# Mutating a nanobody against bacterial glutaredoxin

Target, a bacterial glutaredoxin: MTDKVIIYTSPGCPDCAAVKNWLKKNNIQYTEIDITANSNADEAYKKFGVRIAPITVIDDKFFYGTFKDQKPNLEKIFKKS

Starting nanobody, numbered sequentially like the target: QVQLVESGGGLVQAGGSLRLSCAASGFLDNILKMAWYRQAPGKEREWVAAILLPEGSTRYADSVKGRFTISRDNAKNTVYLQMNSLKPEDTAVYYCNVVQERGPSYAEFYWGQGTQVTVSA

The predicted pose of the binder on its target:
């Protein structure tokens, strides 16, 4: 199931903007969570073992690191189906 | 793929103890986190405890600190949750969760089917 996408972002993050731009260009809807707000960084660490944005979550998969790191994985998910 | 099977749930009186087990099998390389979650009726699944790998550090939700202990047996690929001083509020289906790195900057969640824990007053 690939119809629910969540992205953890931080303000002023160029890689976060790049991931969001890629999702928009490919007509993929997403929910954005500001990782710097509330306890979101701590919750991300508990959930993923990673707390540095961007973190892109799709069903039971997640991608992390720079946009360059994430792009091949995003393409596998969305361009294959 | 990783397969997870929970066991050890049951009915117990408040103040009692249970030990949950989660047997992991399949391709188990590059595990980043092993964890327990729980879901009470009508509520969202919530995180309970985790072991962060490779360091092996543990983390607990505030509601279970001092009462629950997460541990693992690397030789048997099993993660445990020792639950002491159980309360009716701990009643839930308990799920084992594993996070596995599948490639550079890419990871997957795996879940078991769950084991019921019921704590009576």
């Amino acid at each position: 199931m690939t119809d629910k996408v969540i992205i953890y972002t931080s303000p002023g993050c160029p890689d976060c903007a790049a991931v969001k731009n890629w999702l928009k260009k490919n007509n993929i809807q997403y929910t954005e969570i500001d990782i710097t707000a509330n306890s979101n960084a701590d919750e991300a660490y508990k959930k993923f073992g990673v707390r540095i944005a961007p973190i892109t979550v799709i069903d039971d998969k997640f991608f992390y690191g720079t946009f360059k790191d994430q792009k091949p994985n995003l393409e596998k998910i969305f361009k294959k189906s | 793929q990783v397969q997870l099977v929970e066991s050890g749930g049951g009915l117990v009186q408040a103040g009692g103890s249970l030990r949950l087990s989660c047997a992991a099998s399949g391709f188990l390389d590059n595990i980043l986190k092993m964890a327990w979650y729980r879901q009470a009726p009508g509520k969202e699944r919530e995180w309970v405890a985790a072991i962060l790998l490779p360091e092996g550090s543990t983390r607990y939700a505030d509601s279970v600190k001092g009462r629950f202990t997460i541990s693992r047996d690397n030789a048997k690929n099993t993660v445990y949750l020792q639950m002491n001083s159980l309360k009716p509020e701990d009643t839930a289906v308990y799920y084992c969760n594993v996070v596995q790195e599948r490639g550079p900057s890419y990871a997957e969640f795996y879940w078991g089917q769950g084991t019921q824990v019921t704590v009576s007053a």

All structures and outcomes here are computed predictions, and none comes from an experiment.

1. With the starting nanobody as the reference, what happens on mutating Leu52 to Pro in CDR2? Prediction: the mutation is tolerated, with little change. Leucine rests against Tyr45 on a target helix, whereas proline makes no lasting contact, and the binder's Phe109 also loses touch with target Lys47. Leucine's contact apparently contributes little. The reference stays.

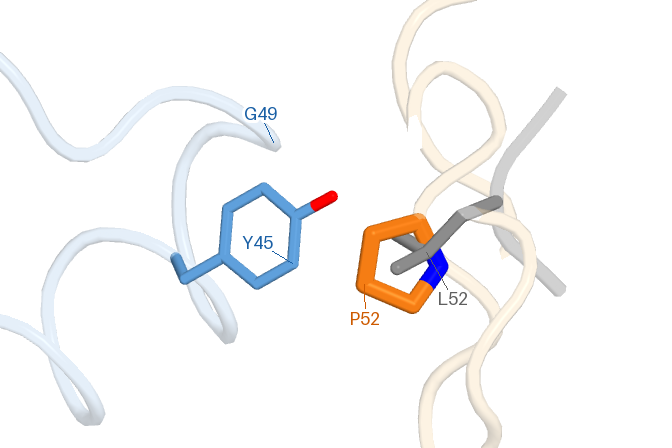
Leu52 to Pro near Tyr45 and Gly49, with the old side chain gray, the new one orange and target residues blue. Only one of the repeated predictions is pictured each time, with dashes for its possible hydrogen bonds; only those that persist from model to model count as bonds in the text.

2. What is the effect of Glu108 to Tyr in CDR3? Prediction: a large loss. Glutamate lies against Lys61 on a target strand and forms a salt bridge with it. The tyrosine variant cannot be placed reliably on the target, so no contacts explain the result, though the ring may be too bulky here.

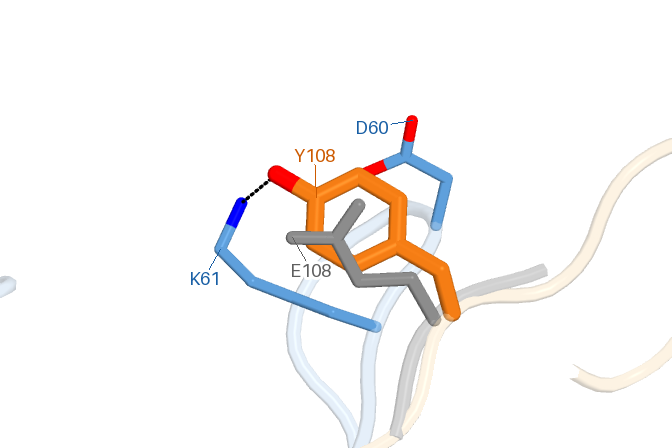
Glu108 to Tyr beside target Asp60 and Lys61.

3. How does Leu52 to Phe fare? Prediction: the modelled interaction gets much stronger. Leucine reaches only the target's Tyr45, while phenylalanine also meets Lys46 and Gly49. A broad, flat ring probably covers this end of the helix better, especially where glycine leaves the backbone exposed. This variant becomes the reference.

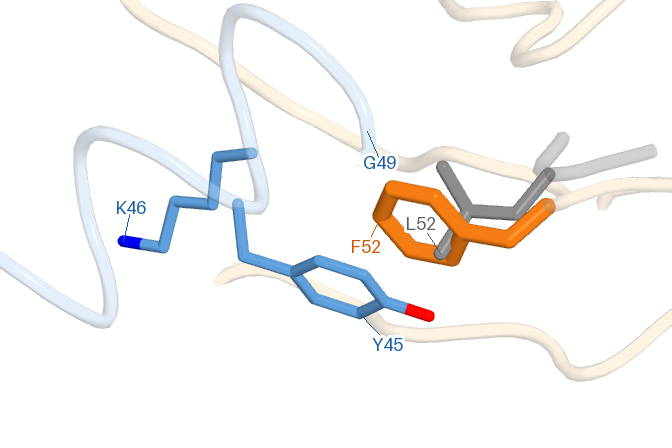
Leu52 to Phe with target Tyr45, Lys46 and Gly49.

4. What follows from Leu32 to Tyr and Lys33 to Arg in CDR1? Prediction: the pair is strongly disfavored by the calculation. Leu32 only grazes target Phe48, Phe62 and Tyr64, and tyrosine adds a hydrogen bond to the Phe48 backbone. However, Lys33 bonds to the backbone of both target Lys46 and Lys47, and arginine keeps only the Lys46 bond. The binder's Phe52 also loses Lys46 and Gly49, and its Arg59 loses a salt bridge to target Asp42. Despite added CDR3 contacts, the larger side chains may shift the binder's seat on the helix.

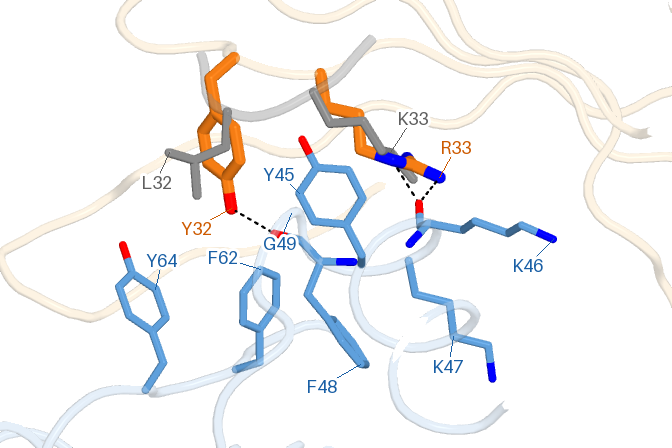
Leu32 to Tyr and Lys33 to Arg near target Lys46, Lys47, Phe48, Phe62 and Tyr64.

5. What about Phe52 to Trp and Glu55 to Asp in CDR2, with Tyr106 to Phe in CDR3? Prediction: together they are very damaging. Tryptophan retains target Tyr45 but loses Lys46 and Gly49, and Asp55 gives up a faint contact with Tyr45. Phe106 keeps target Lys61 and Phe63 and adds Asn73. Elsewhere, the binder's Lys33 no longer lies against Lys47, and its Glu108 pairs with Lys61 but nears the like-charged Asp60. A poor tryptophan fit is plausible, but is not tested alone.

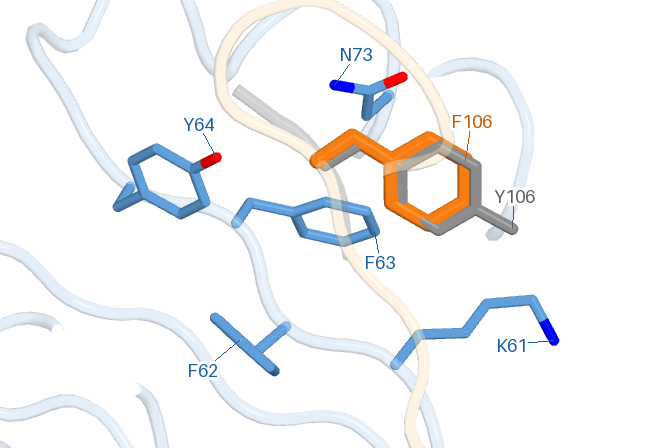
Tyr106 to Phe with target Lys61, Phe63 and Asn73.

6. How does the reference respond to Leu32 to Met and Ser105 to Trp? Prediction: a clear gain. Methionine settles against target Tyr64, which leucine only brushes. In CDR3, tryptophan gives up serine's side-chain hydrogen bond to the Tyr64 backbone but preserves the bond between the backbones. Its ring spreads over target Tyr64, Gly65 and Asp69 and donates a hydrogen bond to Asp69. Either mutation could supply the gain, and both enter the reference.

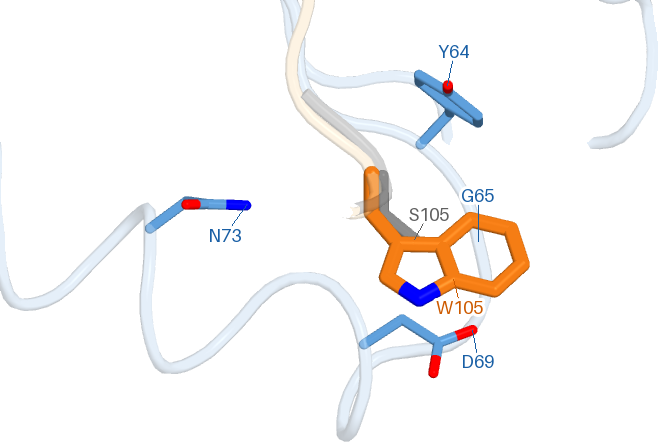
Ser105 to Trp with target Tyr64, Gly65 and Asp69.

7. What results from Met34 to Ile in CDR1, with Tyr106 to Met and Glu108 to Ile? Prediction: the combination is advantageous. Position 34 has no lasting target contact in either form. Met106 keeps target Phe63 and Asn73 but lets go of Lys61, while Ile108 lies against Lys61 as glutamate did. Isoleucine may suit the lysine's hydrocarbon stem and avoid placing an acid near target Asp60, but the contacts do not clearly explain the gain. All three are carried into the reference.

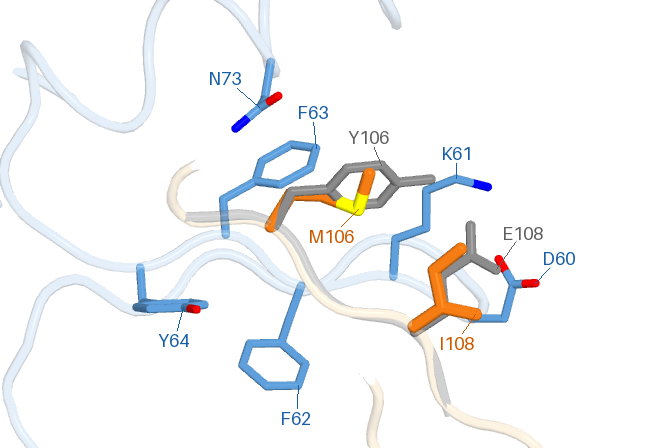
Tyr106 to Met and Glu108 to Ile near target Asp60, Lys61, Phe63 and Asn73.

8. What do Glu101 to Ala, Ile108 to His and Phe109 to His do in CDR3? Prediction: the modelled interaction gets much weaker. Alanine cannot make glutamate's hydrogen bond to target Tyr64, while His108 still touches Lys61. Phe109 nestles among target Lys47, Phe48, Asp60 and Phe62. Histidine keeps the backbone bond to Asp60 and adds a bond to the Lys47 backbone, but its close packing shrinks to Phe62. The smaller, more polar ring may fill this site poorly, although the other mutations could share the cost.

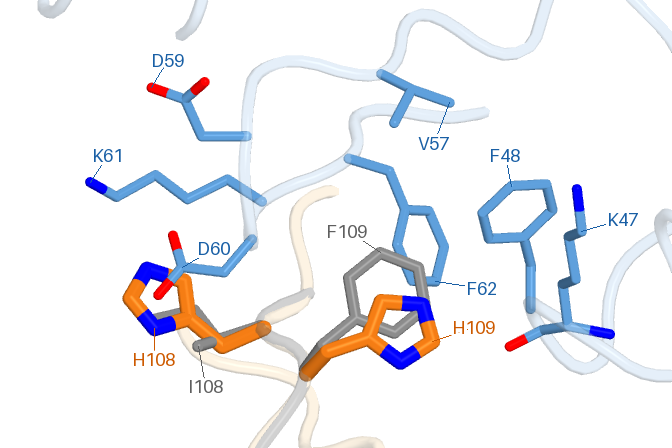
Ile108 to His and Phe109 to His with target Lys47, Phe48, Asp60, Lys61 and Phe62.

9. How do Phe52 to Tyr, Glu101 to Ile and Trp105 to Asp compare with the reference? Prediction: the calculation heavily disfavors them. Tyr52 gains a hydrogen bond to the target's Tyr45 backbone but loses Lys46. Ile101 cannot hydrogen-bond to target Tyr64. Asp105 loses Gly65 and replaces the bond to target Asp69 with a nearby like charge. The binder's Met32 and Phe109 also lose Tyr64 and Lys47, respectively. Charge repulsion is one likely cause among several.

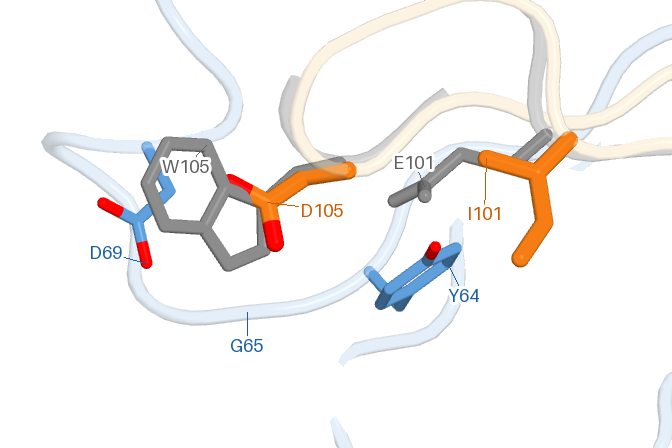
Glu101 to Ile and Trp105 to Asp with target Tyr64, Gly65 and Asp69.

10. What comes of Val99 to Phe and Ile108 to Val in CDR3? Prediction: a steep loss. In the reference, Val99 touches target Phe62 and Ile108 touches Lys61. The variant has no dependable binding arrangement, so its contacts are unknown. A ring at 99 might crowd Phe62, but the shorter side chain at 108 cannot be ruled out.

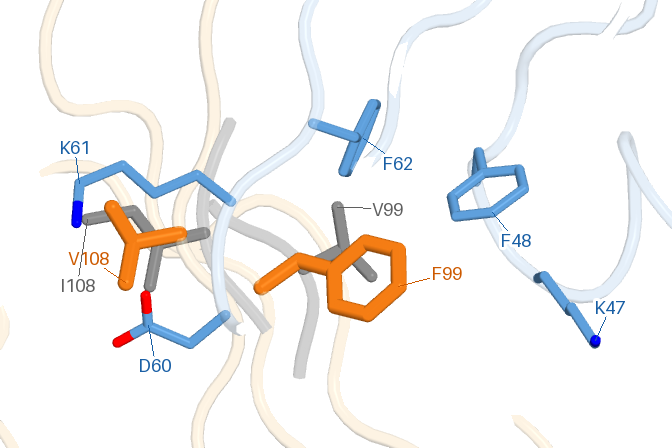
Val99 to Phe and Ile108 to Val near target Lys61 and Phe62.

11. What does Trp105 to Leu do on its own? Prediction: it is highly damaging. Leucine keeps the backbone bond to target Tyr64 and still touches Tyr64 and Asp69, but loses Gly65 and the hydrogen bond to Asp69. The binder's Pro104 also loses its backbone bond to target Asn73. Hydrophobicity alone seems insufficient, and tryptophan's breadth and ring NH probably both help.

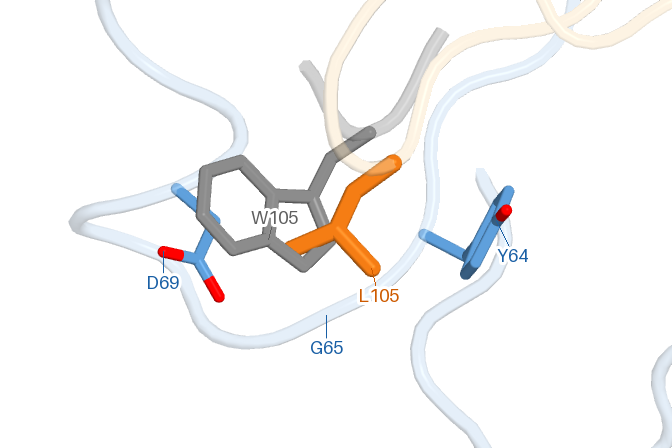
Trp105 to Leu with target Tyr64, Gly65 and Asp69.

12. Where does Phe52 to Thr lead? Prediction: to a far weaker modelled interaction. The short, polar threonine holds none of the ring's contacts with target Tyr45, Lys46 and Gly49. The binder's Met32 also loses Tyr64, and its Lys33 loses the bond to the Lys47 backbone. This suggests that the ring helps steady CDR1 on the target too.

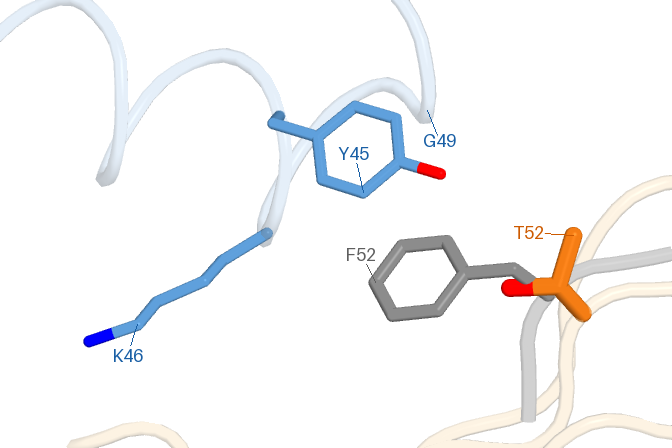
Phe52 to Thr with target Tyr45, Lys46 and Gly49.

13. What happens with Phe52 to Ser and, in CDR3, Ala107 to Asp? Prediction: the pair is sharply disfavored. No convincing complex emerges, so reasons must come from the reference. Serine removes the ring covering target Tyr45, Lys46 and Gly49. Ala107 sits against target Phe62 with their backbones hydrogen-bonded, a close fit where a charge could be costly. Either mutation might be responsible.

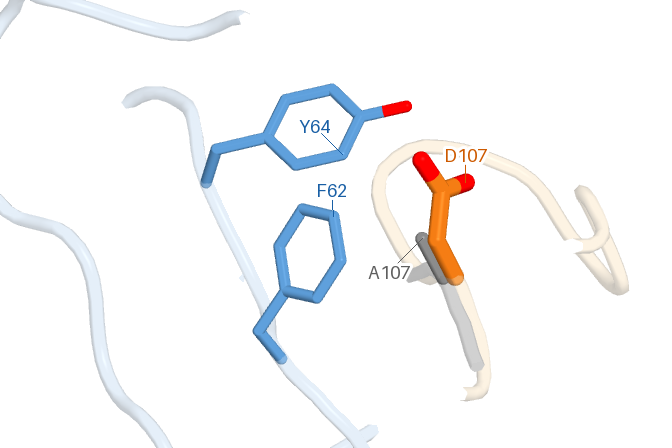
Ala107 to Asp near target Phe62 and Tyr64.

14. How do Arg59 to Gly in CDR2 and Glu101 to Gln fare? Prediction: they are tolerated, with essentially no change. Glycine removes a salt bridge to target Asp42 but also a like-charge approach to Arg51, and these effects may cancel. Glutamine preserves the hydrogen bond to target Tyr64, suggesting that position 101 needs no charge. The reference keeps Arg59 and Glu101.

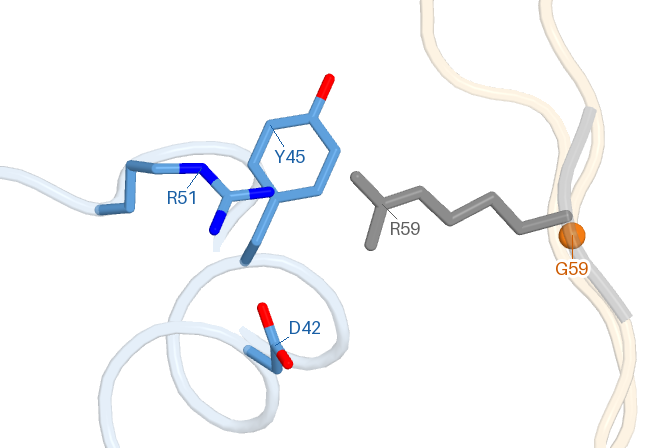
Arg59 to Gly near target Asp42, Tyr45 and Arg51.

15. What is the outcome of Trp105 to Gly with Met106 to Glu? Prediction: a plain loss. Glycine retains only the backbone bond to target Tyr64. Glu106 keeps target Phe63 and Asn73 and adds a salt bridge to Lys61, while the binder's Glu55 gains a hydrogen bond to Tyr45. These additions apparently fall short of replacing tryptophan, though they may soften its loss.

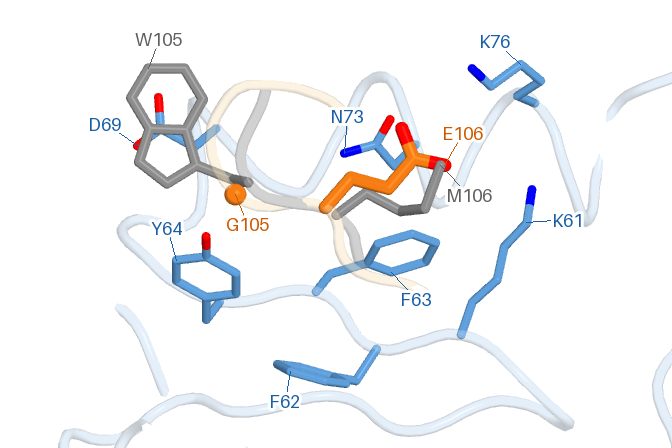
Trp105 to Gly and Met106 to Glu with target Lys61, Phe63, Tyr64, Asp69 and Asn73.

16. What follows from Val99 to Glu, Met106 to Glu and Ile108 to Leu? Prediction: the modelled interaction weakens greatly. The original residues touch target Phe62, Phe63 and Lys61, respectively, but the variant's placement is too uncertain to compare contacts. Glu106 was compatible with a defined complex in variant 15, so suspicion falls more on a charge at 99 beside Phe62 or the altered branching at 108.

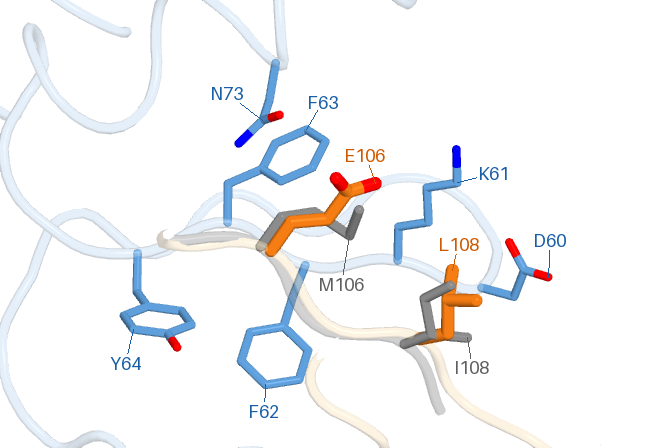
Met106 to Glu and Ile108 to Leu near target Lys61, Phe63 and Asn73.

Variant 7 is the best overall, with a confidently modelled interface and a large predicted gain over the start. It carries Leu32 to Met, Met34 to Ile, Leu52 to Phe, Ser105 to Trp, Tyr106 to Met and Glu108 to Ile.

Final nanobody: QVQLVESGGGLVQAGGSLRLSCAASGFLDNIMKIAWYRQAPGKEREWVAAIFLPEGSTRYADSVKGRFTISRDNAKNTVYLQMNSLKPEDTAVYYCNVVQERGPWMAIFYWGQGTQVTVSA

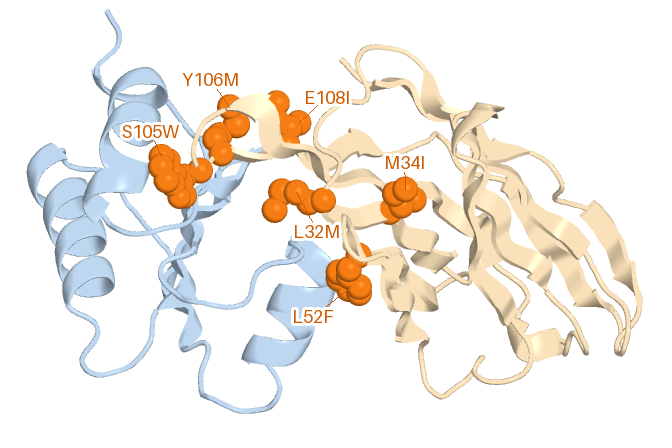
The final complex, with the target pale blue, the binder pale orange and side chains that differ from the start as orange spheres.

The predictions favor a binder that covers two neighboring surfaces of this target. On the helix, they favor phenylalanine at 52 over target Tyr45, Lys46 and Gly49, supported by the binder's Lys33 bonding to the backbone and its framework Trp47 against Lys46. Along the target's Asp60 to Tyr64 stretch, they favor backbone hydrogen bonds from binder positions 105, 107 and 109, with tryptophan at 105 reaching Gly65 and Asp69. Single mutations support the choices at 52 and 105 most firmly.

With less certainty, the predictions favor compact nonpolar side chains at 99 and 107 against target Phe62, phenylalanine at 109, methionine at 32 and 106, isoleucine at 108, and a hydrogen-bonding partner for target Tyr64 at 101. The salt bridge from binder Arg59 appears dispensable. They disfavor small side chains at 52, leucine at 105 and tyrosine at 108. Combined mutations also argue against acids facing target Asp69 or Phe62, and against extra bulk at 32, 33 or 99.